We began with a small binder of three helices, aimed at a kinase from Intrasporangiaceae.

The target sequence: MSPPTLFLTVGLPGTGKTTAARRLEVEQRALRLTKDEWVKALYGQDNPPSAQDVIEGRLIEVGLRALELGTNVVIDYGLWGRDERSALRQAAADRGARVEIHYFELTRGEQRRRLELRLAEASHTTWHMSDEELDAWATSIEVPTPGELDGSEPVDDPPAGFASWAEWRARRWPASV

The starting design: MSEEERKELIEKNREEALEKLDELFDKMLESEDFEELKELYDEALDAVDKFMASQGDPDKLKEYEKRVRERRERR

Backbone model:
């Protein structure tokens, strides 16, 4: 019996990330964790912005417990930071689980083409995204390296000032506000 | 009821809902198998959905439950 897998879907909205996460949920019998439903519900309750990090962290803890119970997990959060991915890679490894990173990107030409298509549709319900917004999102992602994607690259050491990735996670995703 | 009293009630109900969610999350971490974890997870999602619809206001919660009941009866 193979160890469970933690699937990390990384990418901008609209790149097929969520569709792939839903496919993994069915095909790999995985618990799919997506922050949007939880965060939208809790922030619509006038919760402080810092509560978002707490909810994300609590759902990560649930996912790690599911891994310990032998269940595959998909985290569909975006995970644009390398440290976030390293922390989760280490957490999964500590539990005997494998990690697969699935990276989705929109090429510059596809970004312009989709922008032109949306402009041609000229709808009051269509969200227009400027080239500047698309560029800002693209530069916010620390793109996974090929070695990160194929698992050949060792997990980074934690940043200076942290003794472990578990300590780093507790700071990034605190257990309480 | 004054507007200030209503806001205080909504805030109190919000705090109670958040405490319930935290308790459910803690129970999930202690689950002994995935079926137990999944049942608790679905319970937490239901609590979030109910709270979002009601925003912690008892009158809004009653309206939410009535709409859900009426939808089920139309099926």
């Amino acid at each position: 019996m193979s160890p469970p897998t933690l699937f990390l879907t990384v990418g901008l909205p609209g790149t097929g990330k969520t569709t792939a996460a839903r496919r993994l949920e069915v095909e790999q019998r995985a618990l799919r964790l997506t922050k949007d439903e939880w965060v939208k519900a809790l922030y619509g309750q006038d919760n402080p912005p810092s509560a978002q990090d707490v909810i994300e962290g609590r759902l990560i803890e649930v996912g790690l417990r599911a891994l310990e119970l032998g269940t595959n997990v998909v985290i569909d959060y975006g995970l644009w930071g390398r440290d976030e991915r390293s922390a989760l890679r280490q957490a999964a490894a500590d539990r005997g689980a494998r990690v697969e990173i699935h990276y989705f990107e929109l090429t510059r030409g596809e970004q312009r083409r989709r922008l032109e298509l949306r402009l041609a549709e000229a709808s009051h319900t269509t969200w227009h995204m400027s080239d500047e917004e698309l560029d800002a999102w693209a530069t916010s992602i620390e793109v996974p390296t090929p070695g990160e994607l194929d698992g050949s690259e060792p997990v980074d050491d934690p940043p200076a000032g942290f003794a472990s990735w578990a300590e780093w996670r507790a700071r990034r995703w605190p257990a309480s506000v | 009821m004054s507007e200030e009293e209503r806001k205080e009630l909504i805030e109190k109900n919000r705090e109670e809902a958040l405490e319930k969610l935290d308790e459910l999350f803690d129970k999930m971490l202690e689950s002994e198998d995935f079926e137990e974890l999944k049942e608790l997870y679905d319970e937490a999602l239901d609590a979030v959905d109910k709270f979002m619809a009601s925003q912690g206001d008892p009158d809004k919660l009653k309206e939410y439950e009535k709409r859900v009941r009426e939808r089920r009866e139309r099926r």

The structures and binding outcomes described here all came from a computer's predictions, and none was measured.

The binder laid its first two helices against a largely helical face of the kinase. From the first, F25 reached target W38, R58, L59 and V62, while D22 and D26 formed salt bridges with target R58. From the second, Y41 lay against target L31, L33 and W38, and L37 against target R65, A66 and L69. This design was our initial lead.

The first round brought D22S/F25Y/L37F, and what that produced was far weaker predicted binding. Serine removed a charge that had paired with target R58, tyrosine added a hydroxyl to the ring beside target W38, and phenylalanine put more bulk by target A66. The model could not place this binder reliably, and no single mutation could be blamed.

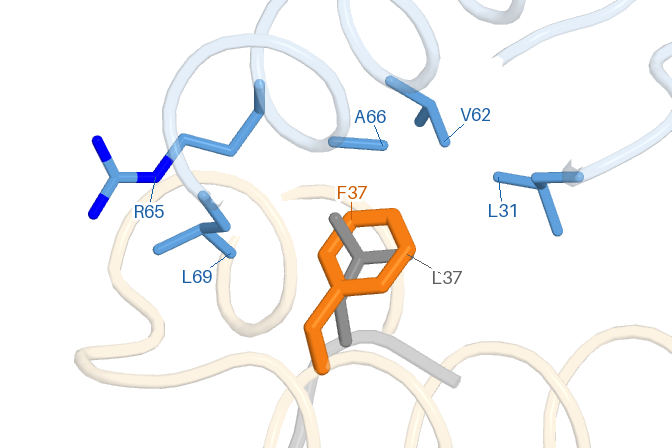
L37F is shown with target V62, R65, A66 and L69, with the old side chain in gray, the new one in orange and the target's residues in blue. Dashes in these pictures mark polar contacts in a single prediction; some don't hold up in repeat predictions, and the text doesn't count them.

Modeling suggested that, upon L18T, the binder lost affinity. Leucine, on the first helix, had rested on target L42, whereas threonine found no lasting partner. It was probably too short and polar to maintain that hydrophobic contact.

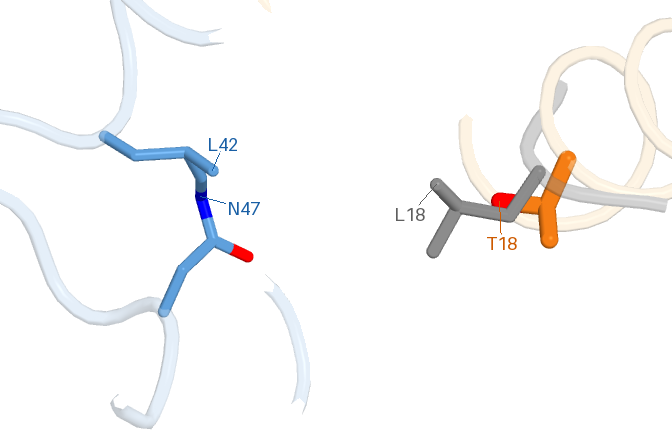
L18T is shown with target L42 and N47.

With D33S installed, the design was predicted to be a superior binder. This position, in the loop between the first two helices, only grazed target L69 before and after, so the contacts did not explain the gain. Shedding a charge near a leucine may have helped. The variant became the current lead.

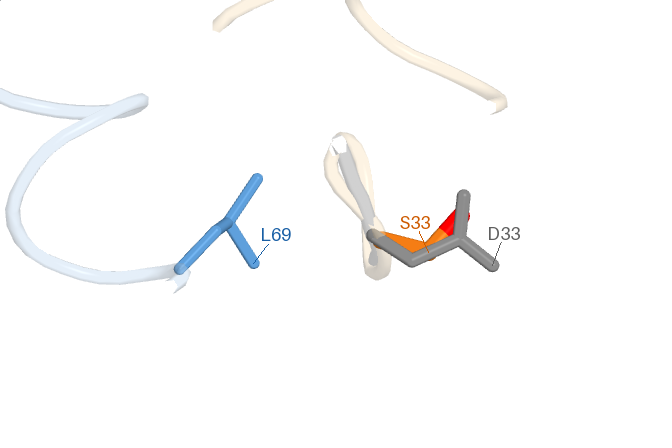
D33S is shown with target L69.

Next, M28Q went up against the current lead, and the computed advantage lay heavily with the lead. Glutamine still met target V62, as methionine had, but presumably its polar amide suited that greasy surface poorly. Binder L21 and L24 picked up contacts, while D26 lost its salt bridge to target R58 and L29 lost target E61, suggesting that the first helix had shifted.

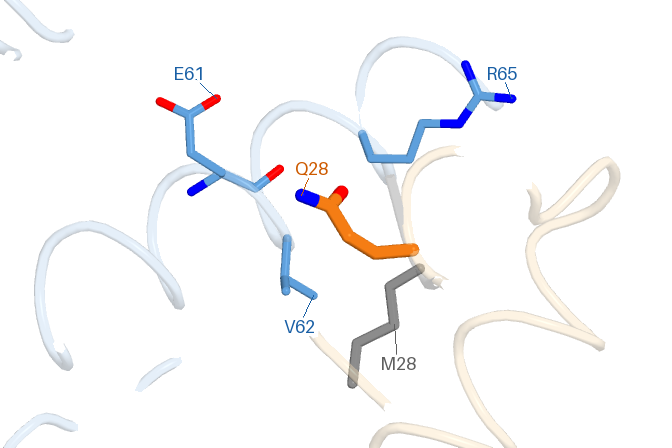
M28Q is shown with target E61, V62 and R65.

L29Y greatly underperformed the current lead in the prediction. Leucine, late in the first helix, had touched target E61 and V62 and made a backbone hydrogen bond to R65. Tyrosine kept the packing and hydrogen-bonded to target R58, but the R65 bond disappeared, as did binder F34's contact with target L31. The larger ring may have nudged that end of the binder out of position.

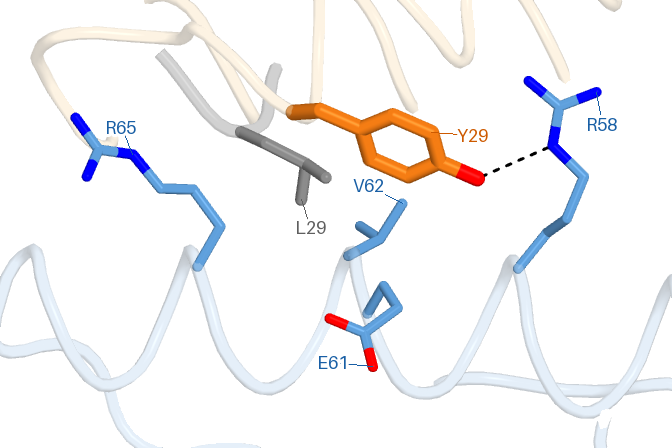
L29Y is shown with target R58, E61, V62 and R65.

As for F25K, predicted binding suffered badly. A flexible, positively charged chain replaced the ring amid target W38, L59 and V62, and no dependable bound arrangement emerged. Burying a charge there, right beside target R58, was likely costly.

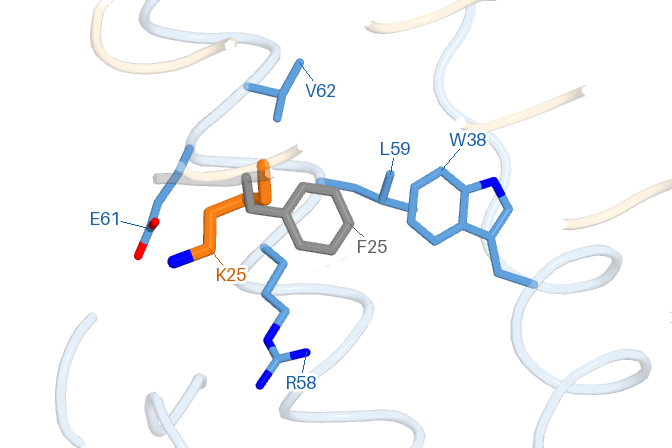
F25K is shown with target W38, R58, L59 and V62.

Then came L18R/F25W/R67M, which yielded much weaker modeled binding. Arginine at 18 kept target L42, bonded to its backbone and reached Y43. Tryptophan, however, traded target L59 and V62 for I55, and binder D26 lost its salt bridge. On the third helix, methionine gave up R67's hydrogen bond to the backbone of target E37. An oversized ring at 25 was one plausible cause among several.

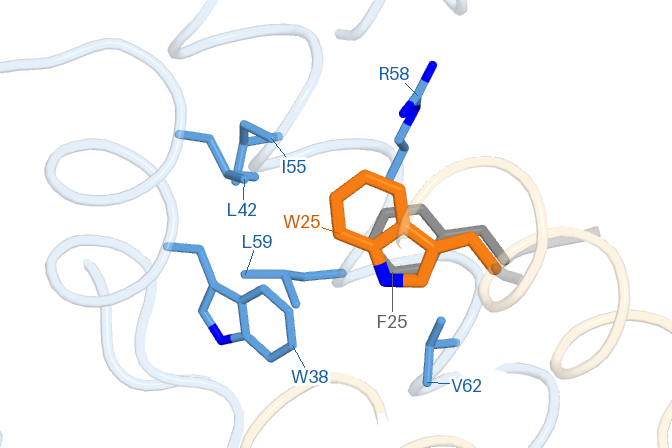
F25W is shown with target W38, I55, R58, L59 and V62.

Upon L21H, the model suggested, the binder lost much of its affinity. Histidine stayed on target L42, as this first-helix leucine had, but binder F51 slipped from L42 to A41, and the bridge from binder D26 to target R58 broke. A polar ring seemed to unsettle the hydrophobic cluster.

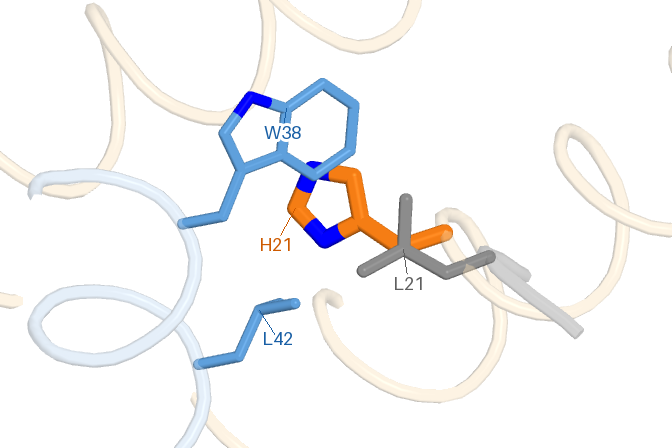
L21H is shown with target W38 and L42.

With F25H in place, we had a markedly inferior binder by prediction. Histidine held only target R58, letting go of W38, L59 and V62, and binder D26 again lost its salt bridge. Apparently aromaticity was not enough, and the site needed phenylalanine's size and nonpolar face.

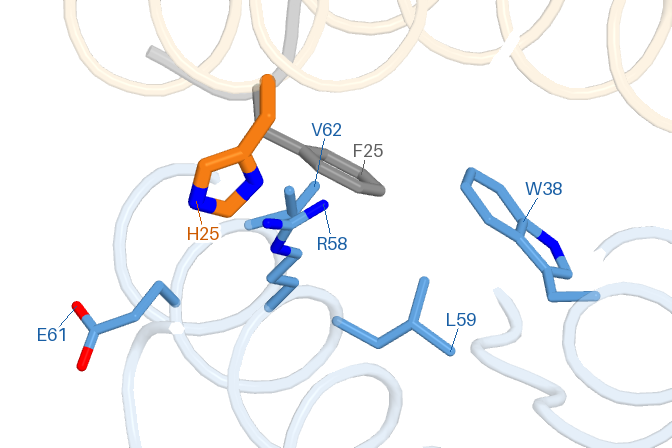
F25H is shown with target W38, R58, L59 and V62.

Between L18F/F25L/R67K and the current lead, the computation strongly favored the lead. Phenylalanine at 18 added target Y43 to L42, but leucine at 25 no longer reached target L59 or V62. Lysine failed to hold target E37, and binder R14 lost its bond to the backbone of target L42. Leucine may have underfilled the site, though the mutations could not be separated.

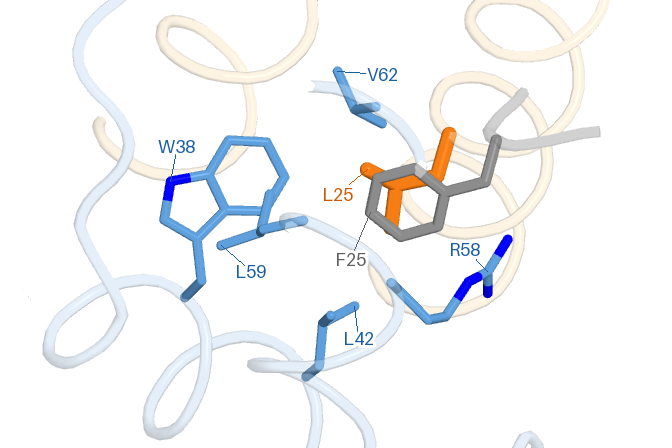
F25L is shown with target W38, R58, L59 and V62.

R14Y/M28R/Y41R fell far short of the current lead in modeled binding. It removed the arginine that bonded to the backbone of target L42, and put charges where methionine had met target V62 and tyrosine had met target L31, L33 and W38. The binder's placement became too uncertain to read contacts from, although charges on those hydrophobic patches were a reasonable suspect.

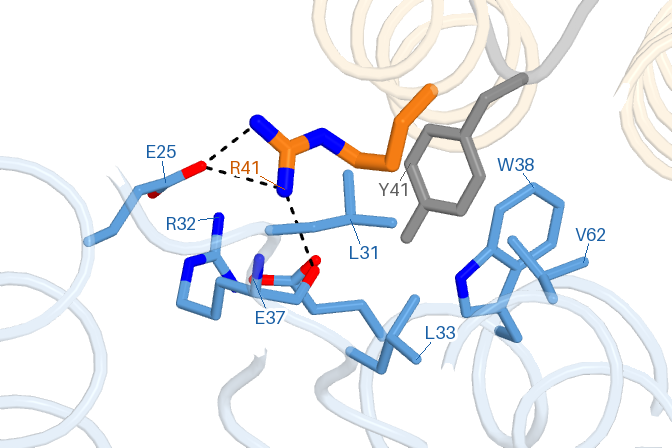
Y41R is shown with target L31, R32, L33 and W38.

When it came to L29F, predicted binding deteriorated sharply. Phenylalanine retained target E61 but lost V62 and the backbone bond to R65. Since tyrosine had also lost that bond, ring bulk looked a likelier problem than the hydroxyl.

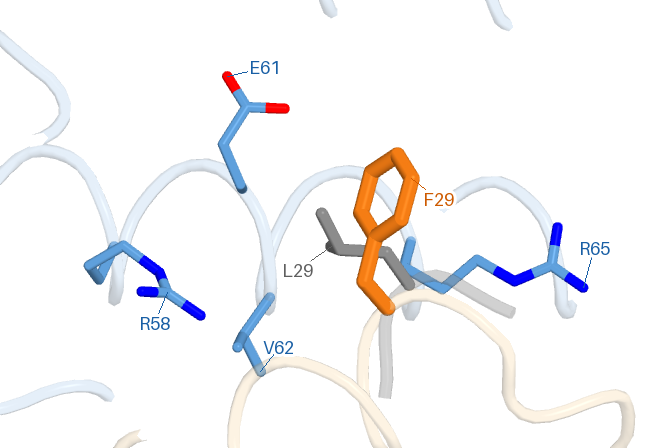
L29F is shown with target E61, V62 and R65.

What Y41D produced was far weaker computed binding. Aspartate touched only target L31, leaving L33 and W38, while binder F34 and L37 lost target L31 and R65, respectively. A short, charged group evidently could not replace the ring, whose loss seemed to loosen the second helix.

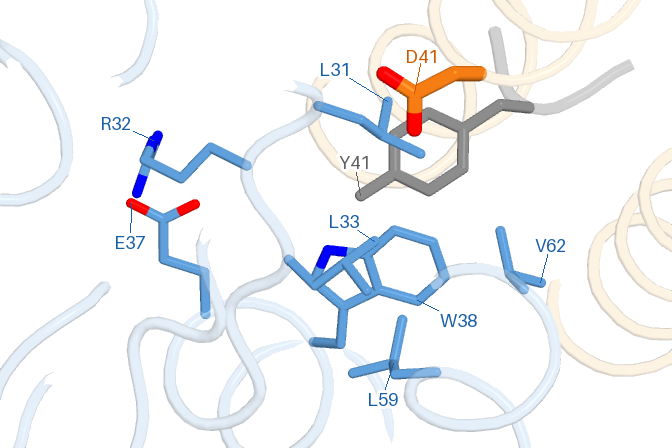
Y41D is shown with target L31, L33 and W38.

Modeling indicated that D22E/D26T/L45M cost the binder affinity. Glutamate preserved the salt bridge to target R58, though not the backbone hydrogen bond, and methionine stayed on target W38. Threonine abandoned D26's bridge to R58. That was perhaps the main cost, but it was not tested alone, and a new contact between binder M52 and target H124 did not rescue the variant.

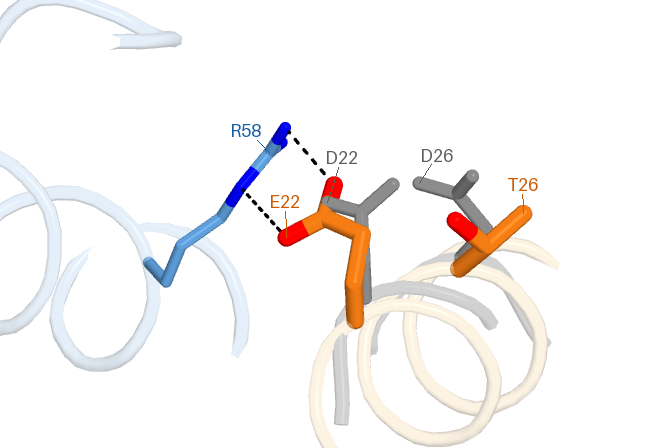
D22E and D26T are shown with target R58.

Carrying A44E, the design was expected to be an inferior binder. Alanine, on the second helix, had fitted against target W38, which glutamate merely brushed. A long, charged side chain probably had to turn away from the ring.

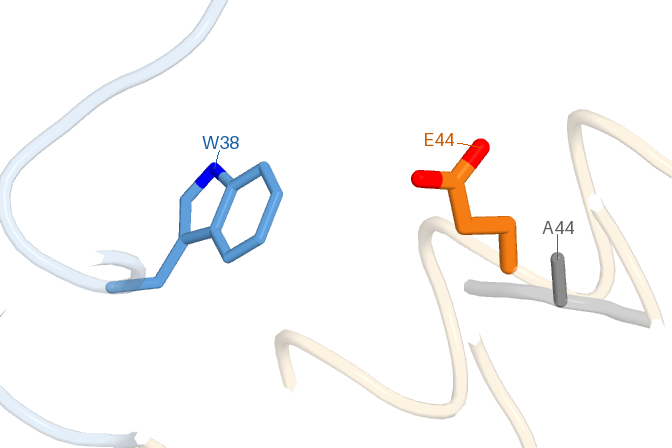
A44E is shown with target W38.

For D22F/F51M/R67V against the current lead, the prediction was roughly a tie. Phenylalanine at 22 exchanged the salt bridge for packing on target V54, I55 and R58. Methionine at 51 left target L42 and just skimmed A41, and valine lost target E37. Gains and losses may have canceled, and we kept the current lead.

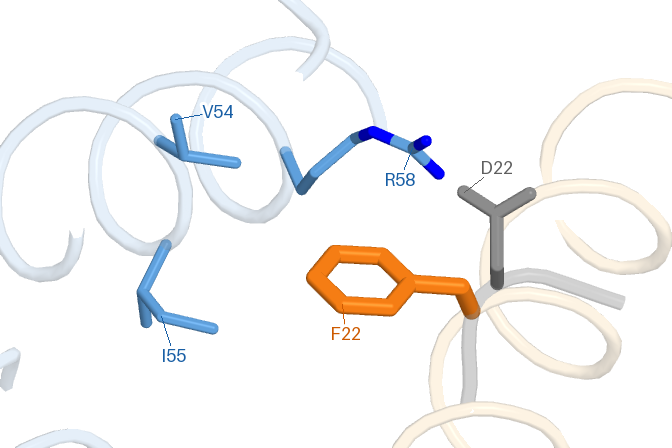
D22F is shown with target V54, I55 and R58.

D22E/F34Y/D42F outperformed the current lead in the model. Glutamate again kept the salt bridge to target R58. Tyrosine, early in the second helix, held target L31 and T71 but released A66. Position 42 had no stable target contact as either residue, while binder R74 gained packing on target E25. These modest shifts did not clearly account for the improvement, and all three mutations were carried forward together.

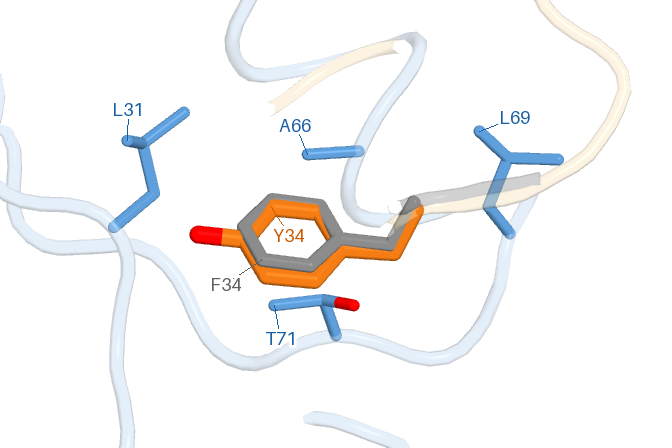
F34Y is shown with target L31, A66, L69 and T71.

That made D22E/D33S/F34Y/D42F the best design overall, predicted to bind far better than the start, with a confidently modeled interface.

Its sequence: MSEEERKELIEKNREEALEKLEELFDKMLESESYEELKELYFEALDAVDKFMASQGDPDKLKEYEKRVRERRERR

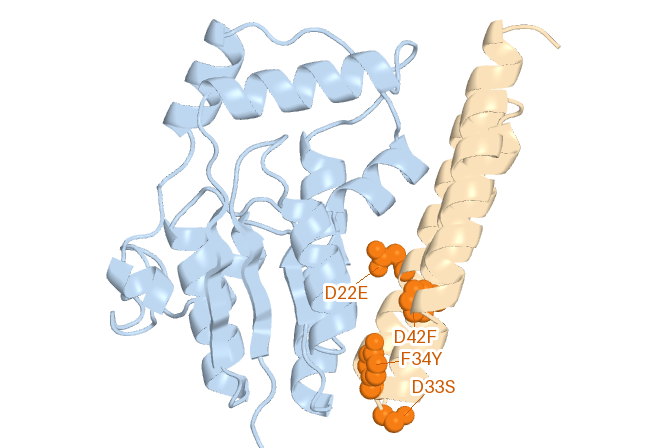
The whole final complex is shown with the target in pale blue, the binder in pale orange and the side chains that differ from the start as orange spheres.

So what did this target want? The predictions favored a hydrophobic core over target W38, L59 and V62, with binder F25 at its center and Y41 spanning target L31, L33 and W38. Around those rings they favored nonpolar side chains of the right size: binder L18 and L21 on target L42, M28 and L29 on target V62, and a small A44 on target W38.

At the rim, the favored design paired acids at binder 22 and 26 with target R58, although phenylalanine at 22 was tolerated in one combination. Binder R14 and R67 bonded to the target backbone, and E70 and R74 formed salt bridges with target R22, E25 and E37, but none of these was tested alone. Serine was preferred to aspartate at binder 33, while E22, Y34 and F42 were supported only as a set.

The predictions argued against polar or charged substitutions in the core, aromatic rings at binder 29, and every replacement tried for F25 or Y41. The gains they favored came from the edges, with the core left intact.